Substitutions in a nanobody designed against the phosphocarrier protein HPr

The starting design is a 118-residue nanobody (VHH) that the modelling cannot place on its target with any confidence. The target is an alphaproteobacterial member of the phosphotransferase system HPr family, possibly one domain of a longer protein. All structures and binding effects described here are computed, and none has been measured.

Target sequence: MSRGDAGQCDAAQSDAAESGAARSDAARSDAARSDAAAVLRRDLRIVNRKGLHARASARFVETVERFEAVATVSKDGMRVDGRSIMGLLMLAASHGSVIEVETRGPEAPALLKALAELVGDMFGEGG

Starting nanobody: QVQLVETGGGLVQAGGSLRLSCATSGFTVRDYINGWYRQAPGKERELVASIDDDGIIDYADSVKGRFTISRDNAKNTISLEMNSLKPDDTAVYYCNIGSSRSPDLNNWGQGTQVTVSS

Numbering runs sequentially along each chain and follows no antibody scheme. Substitutions are always in the binder, and each step is made on the template, meaning the best design up to that point.

Step 1. T28I and R30S in CDR1 are combined with I56Y in CDR2. With the template unplaced, the old residues have no assignable contacts. Where these substitutions are made, the binder's predicted affinity slips. The variant also lacks a reliable pose, so no interaction explains the decline, and the template stays as it is.

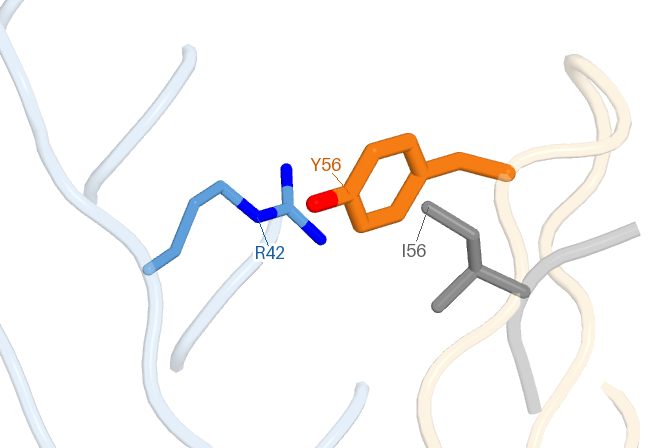
I56Y is shown near target R42, with the old side chain gray, the new one orange and target residues blue, as in every close-up. Dashes in these pictures mark polar contacts in a single prediction; only those that persist from model to model count as bonds in the text.

Step 2. D54Y in CDR2 accompanies R101G and N106K in CDR3, again at positions with no known partners. Seemingly, this variant's computed affinity is lower than the template's. Two charges are removed and another is added, but without a dependable pose their effects cannot be traced. The substitutions are dropped.

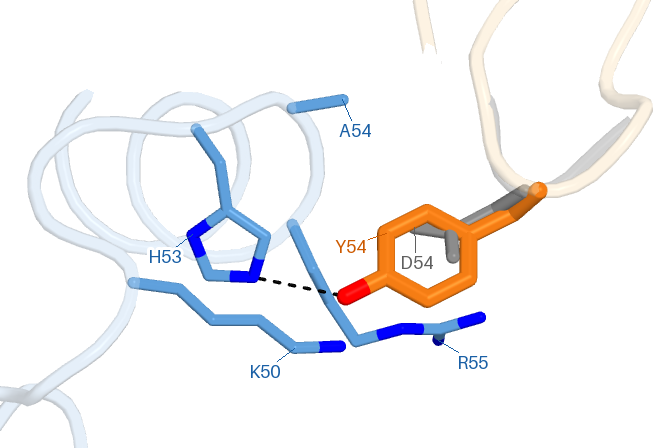
D54Y is shown with target K50, H53, A54 and R55, the old binder overlaid on the new pose.

Step 3. N34G removes the side chain of a CDR1 asparagine that has no defined contacts. The substitution strengthens predicted binding, and the variant becomes the template. The nanobody now takes up a credible pose, although G34 itself makes no consistent contact with the target. The benefit is presumably indirect, with glycine freeing space or backbone movement for neighboring residues.

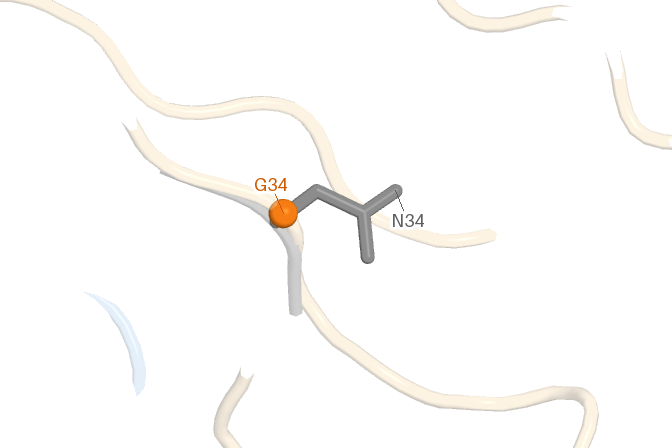
N34G is shown with the old binder overlaid on the new pose and no target residue near enough to draw.

Step 4. D58Y replaces a CDR2 aspartate that rests against L40 and forms a salt bridge with R42, both on a target strand. With tyrosine here, modelled affinity is essentially preserved. The pose shifts, and Y58 keeps the L40 contact without the ion pair. Aromatic packing against leucine may roughly compensate for the lost charge interaction. The template keeps D58.

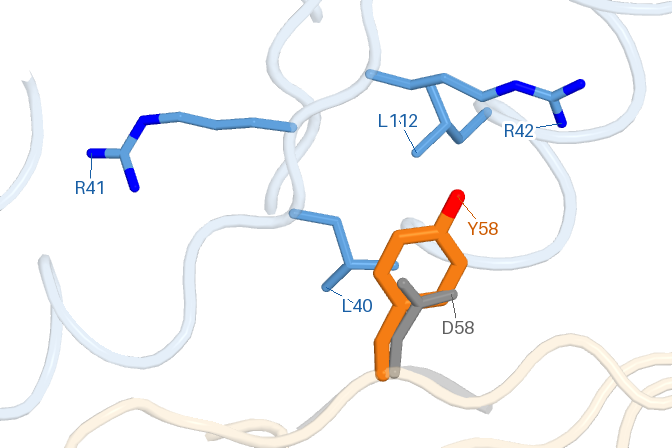
D58Y is shown with target L40, R41, R42 and L112, the old binder overlaid on the new pose.

Step 5. Y59W in CDR2 is combined with S100K and P103W in CDR3. Binder Y59 grazes target L40, and P103 lightly touches target R66, F67 and E107. S100 lies against K113 and A114 of a target helix and hydrogen-bonds to its E117. The variant's predicted affinity is far below the template's, and it is discarded. No reliable pose remains. Lysine could crowd the helix and repel target K113, but either tryptophan might also be responsible.

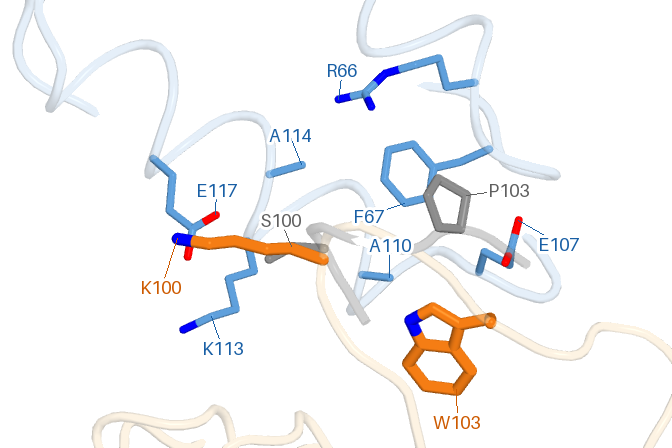
S100K and P103W are shown on the earlier design's pose, with target residues including R66, F67, K113 and E117.

Step 6. S99T, S100H and L105S all fall in CDR3. Binder S99 brushes target F67 and A110, S100 sits on the helix with its hydrogen bond to target E117, and L105 has no regular partner. Together the substitutions greatly weaken computed binding and are not kept. The pose again becomes uncertain. A second larger residue at position 100 suggests limited room there, though neither step tests that position alone.

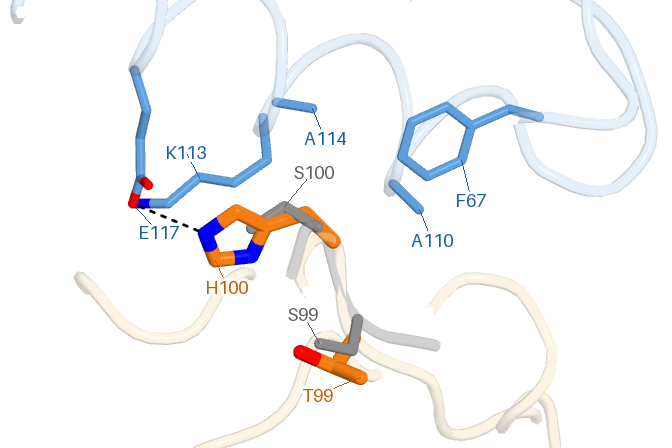
S100H and S99T are shown with target F67, A110, K113, A114 and E117.

Step 7. L105I moves the branch point of a CDR3 side chain that has no lasting target contact. Where isoleucine is introduced, the binder's expected affinity is about the same. The pose shifts and I105 just reaches target E107. A glancing contact between a hydrocarbon and an acidic residue probably offers little, and L105 is retained.

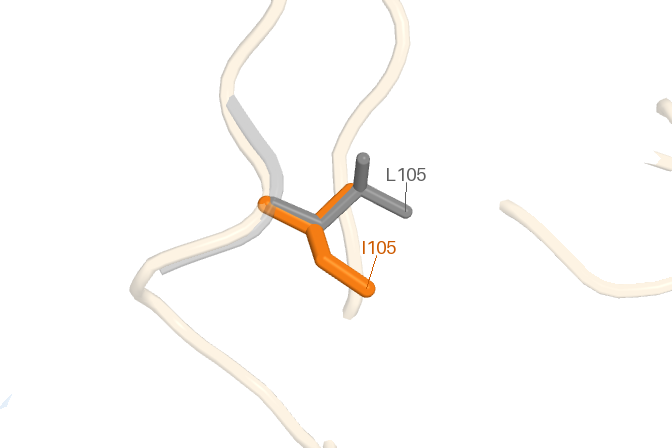
L105I is shown with the old binder overlaid on the new pose and no target residue within drawing range.

Step 8. G34N restores the original CDR1 asparagine, alongside S99D and L105I in CDR3. Of the old residues, only S99 touches the target, faintly, at F67 and A110. This variant's modelled affinity is lower than the template's, and it is set aside. The binder can no longer be placed reliably. Since L105I alone is neutral, the likelier causes are the reversal of step 3, the new charge at position 99, or both.

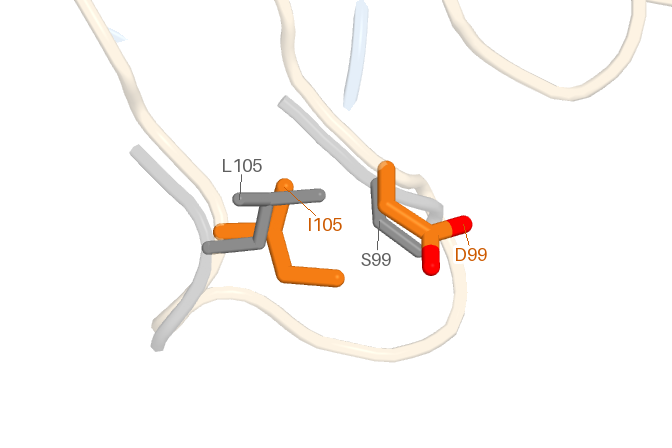
S99D and L105I are shown with no target residue close enough to include.

Step 9. I56L in CDR2 is combined with G98Q and S102N in CDR3. Binder I56 skims target R42, while G98 and S102 have no persistent contacts. The combination greatly strengthens predicted binding, and all three substitutions enter the template. In a shifted pose, Q98 hydrogen-bonds to the backbone of target P106 and A110 and packs against E107, P109 and A110, where a loop leads into the helix. A glutamine amide can both donate and accept hydrogen bonds, which suits exposed backbone. L56 still only skims R42 and N102 finds no partner, so Q98 is the most plausible contributor, although it is not tested alone.

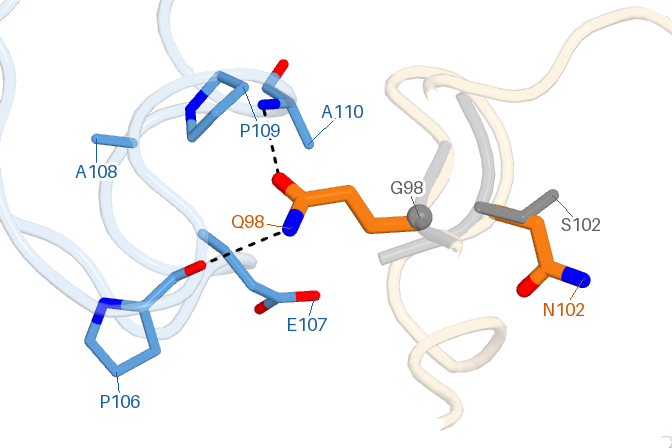
G98Q and S102N are shown with target P106 through A110, the old binder overlaid on the new pose.

Step 10. N106Q lengthens a CDR3 amide that lies against target E107. With this substitution, computed affinity holds roughly steady. Q106 keeps that contact and gains a hydrogen bond to target E68, but the pose shifts and binder D52 loses its packing against target K113. The gain and loss may cancel, and the template keeps N106.

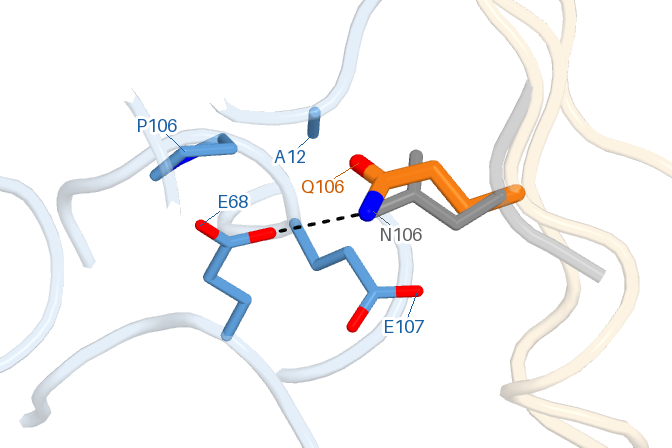
N106Q is shown with target A12, E68, P106 and E107, the old binder overlaid on the new pose.

Step 11. S99D, now on its own, places a charge on a CDR3 residue in marginal contact with target F67 and A110. The variant's predicted affinity is much lower than the template's, so serine stays. D99 makes the same faint contacts, which therefore do not explain the loss. A carboxylate beside nonpolar residues may give up water without gaining a partner, or it may disturb the loop.

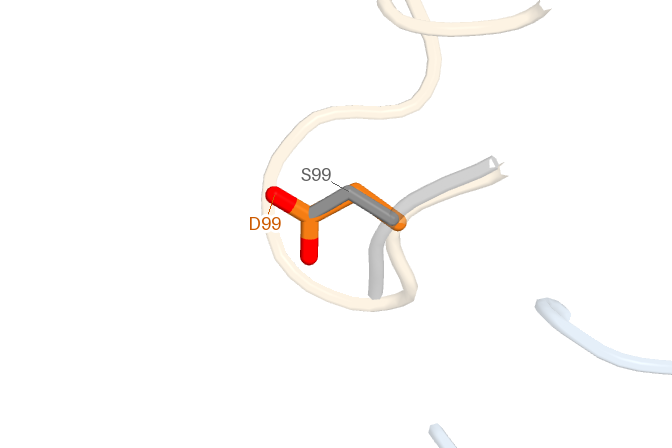
S99D is shown with the old binder overlaid on the new pose and no target residue near enough to draw.

Step 12. D58E in CDR2 accompanies L105P and N106S in CDR3. Binder D58 contacts target L40 and pairs with R42. At target E107, binder N106 packs closely and L105 touches lightly. These substitutions sharply weaken modelled binding and are rejected. In the shifted pose, E58 keeps the aspartate's interactions and adds target L112, and binder R101 gains a backbone hydrogen bond to target R66. P105 and S106, however, both lose touch with the target. That loss, or a proline constraint on CDR3, may outweigh the additions.

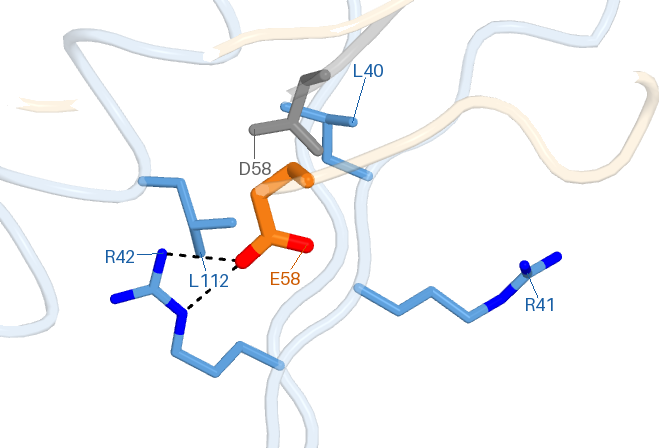
D58E is shown with target L40, R41, R42 and L112.

Step 13. S50A in CDR2 is combined with Q98D and L105T in CDR3. Binder S50 rests on target P109, Q98 bonds to the backbone of target P106 and A110, and L105 grazes target E107. Where these changes are made, predicted affinity falls steeply, and none is kept. The variant has no dependable pose. Aspartate is shorter than glutamine, cannot ordinarily donate a side-chain hydrogen bond and could repel target E107. It is thus a reasonable suspect, though the other changes are not excluded.

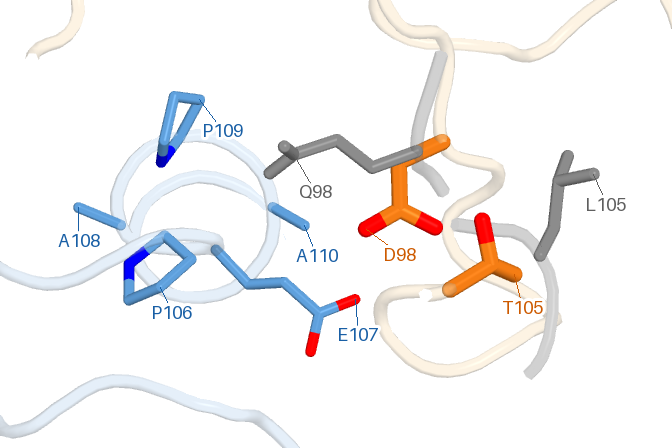
Q98D and L105T are shown on the earlier design's pose, with target P106 through A110.

Step 14. D58W puts a large aromatic group in place of the CDR2 aspartate that contacts target L40 and pairs with R42. Seemingly, the variant's computed affinity is higher than the template's, and W58 is carried forward. The pose shifts and the salt bridge disappears, while tryptophan covers both L40 and A38 of the target. Tyrosine, on an earlier template, packed only against L40 and broke even. The broader indole ring may bury enough nonpolar surface to exceed the value of the ion pair.

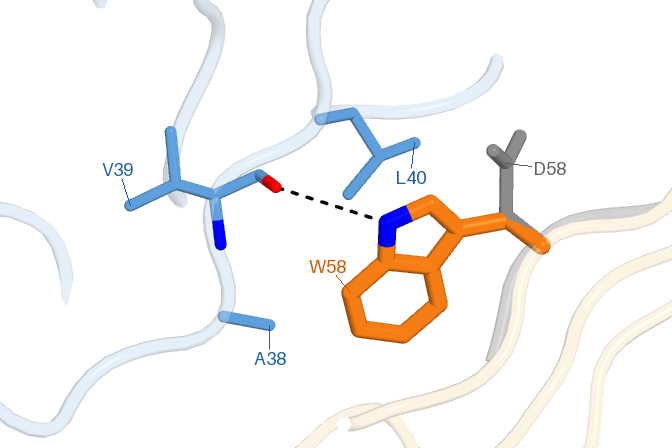
D58W is shown with target A38, V39 and L40, the old binder overlaid on the new pose.

Step 15. D52Q neutralizes and lengthens a CDR2 residue that forms a salt bridge with target K113. The substitution weakens predicted binding, so D52 remains. Q52 still lies against the lysine but cannot pair with its charge. As the pose shifts, binder Q98 loses its packing on target P109, and binder R101 gains a backbone hydrogen bond to target R66. The lost ion pair and looser packing probably account for the decline.

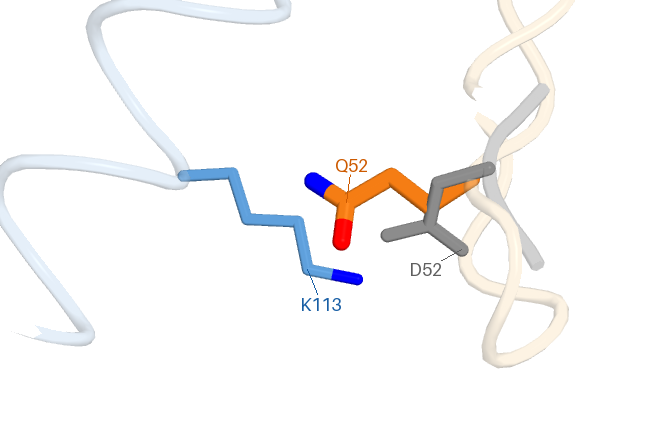
D52Q is shown with target K113.

Step 16. R101Y replaces the CDR3 arginine that forms a salt bridge with target E117. With tyrosine in its place, expected affinity drops markedly, and the template is unchanged. The pose shifts, with Y101 hydrogen-bonding to E117 and packing against it. A neutral hydroxyl appears to be a poor replacement for a positive charge opposite this glutamate.

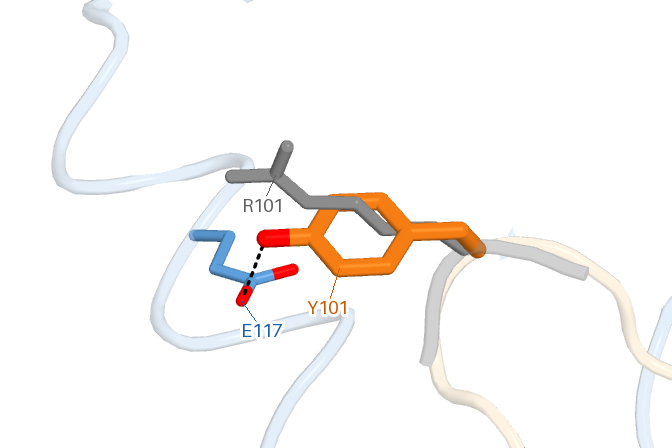
R101Y is shown with target E117, the old binder overlaid on the new pose.

Step 17. D53Y and D54T in CDR2 are combined with S99T in CDR3. Each aspartate forms a salt bridge with target K113, and S99 brushes target F67 and A110. The variant's modelled affinity is far lower than the template's, and it is discarded. No credible pose survives. Removing acidic partners of the lysine is a likely cause, in keeping with step 15, but S99T also features in step 6 and may contribute.

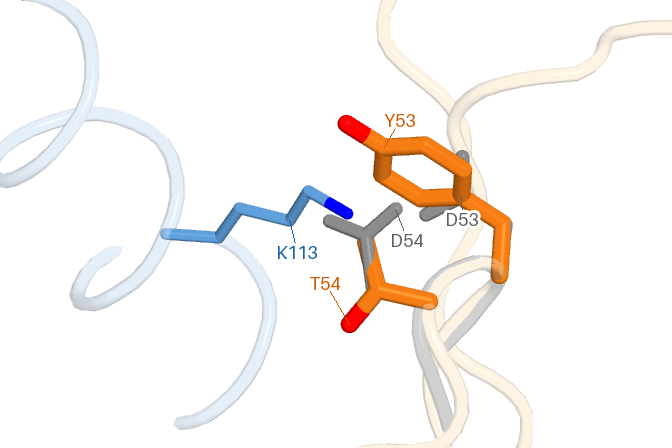
D53Y and D54T are shown on the earlier design's pose, with target K113.

Step 18. S100R, P103Q and D104E alter CDR3. Binder S100 lies against target K113 and A114 and hydrogen-bonds to E117, P103 rests on target R66, and D104 has no stable contact. The substitutions greatly weaken predicted binding and are not adopted. R100 spreads across target F67, A110, K113, A114 and E117 and pairs with the glutamate, but it also brings positive charge close to K113. The pose shifts, Q103 packs on target F67 instead of R66, E104 remains unengaged, and binder N106 loses its packing on target E107. Repulsion, crowding and removal of the proline could each offset the added contacts.

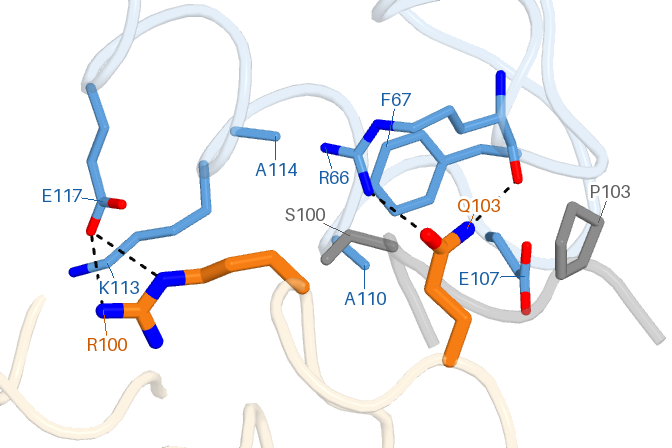
S100R and P103Q are shown with target R66, F67, E107, A110, K113, A114 and E117.

The best design overall is the template from step 14, carrying N34G, I56L, D58W, G98Q and S102N. It has a confidently modelled interface and is predicted to bind far better than the starting nanobody.

Final nanobody: QVQLVETGGGLVQAGGSLRLSCATSGFTVRDYIGGWYRQAPGKERELVASIDDDGLIWYADSVKGRFTISRDNAKNTISLEMNSLKPDDTAVYYCNIQSSRNPDLNNWGQGTQVTVSS

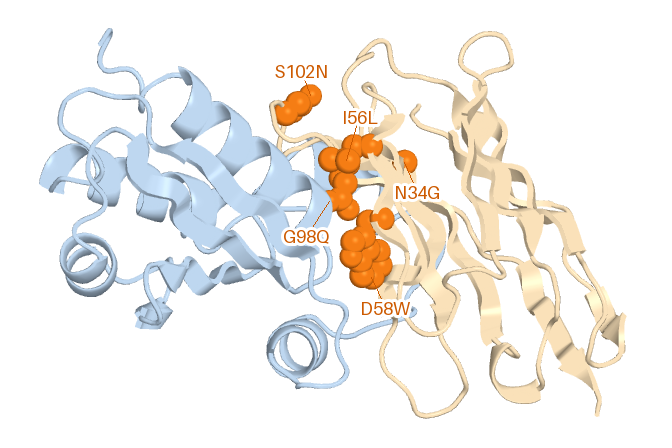
The whole final complex is shown with the target pale blue, the binder pale orange and side chains that differ from the start as orange spheres.

The predictions favor a binder that complements the charges along the target helix from P109 to E117. Target K113 is met by acidic side chains at binder positions 52, 53 and 54, and target E117 by binder R101 and the small hydroxyl side chain of S100. Where the helix begins, binder Q98 supplies a long, neutral amide for the exposed backbone, and framework Y37 also bonds to the backbone of target P106. Binder I33, L47 and S50 pack around target P109, while binder P103 and N106 contact target R66 and E107, respectively. At target A38 and L40, the models prefer a broad aromatic residue at binder position 58, even at the cost of the salt bridge to target R42. Glycine is favored at binder position 34, apparently for indirect reasons.

The predictions argue against neutralizing binder D52 or R101 and against aspartate at position 99. Larger residues at position 100, changes to P103, aspartate at 98 and removal of the acids at 53 and 54 also look unfavorable, though these are tested only in combinations. Added contacts do not reliably improve predicted binding when they come at the expense of charge pairing or existing packing.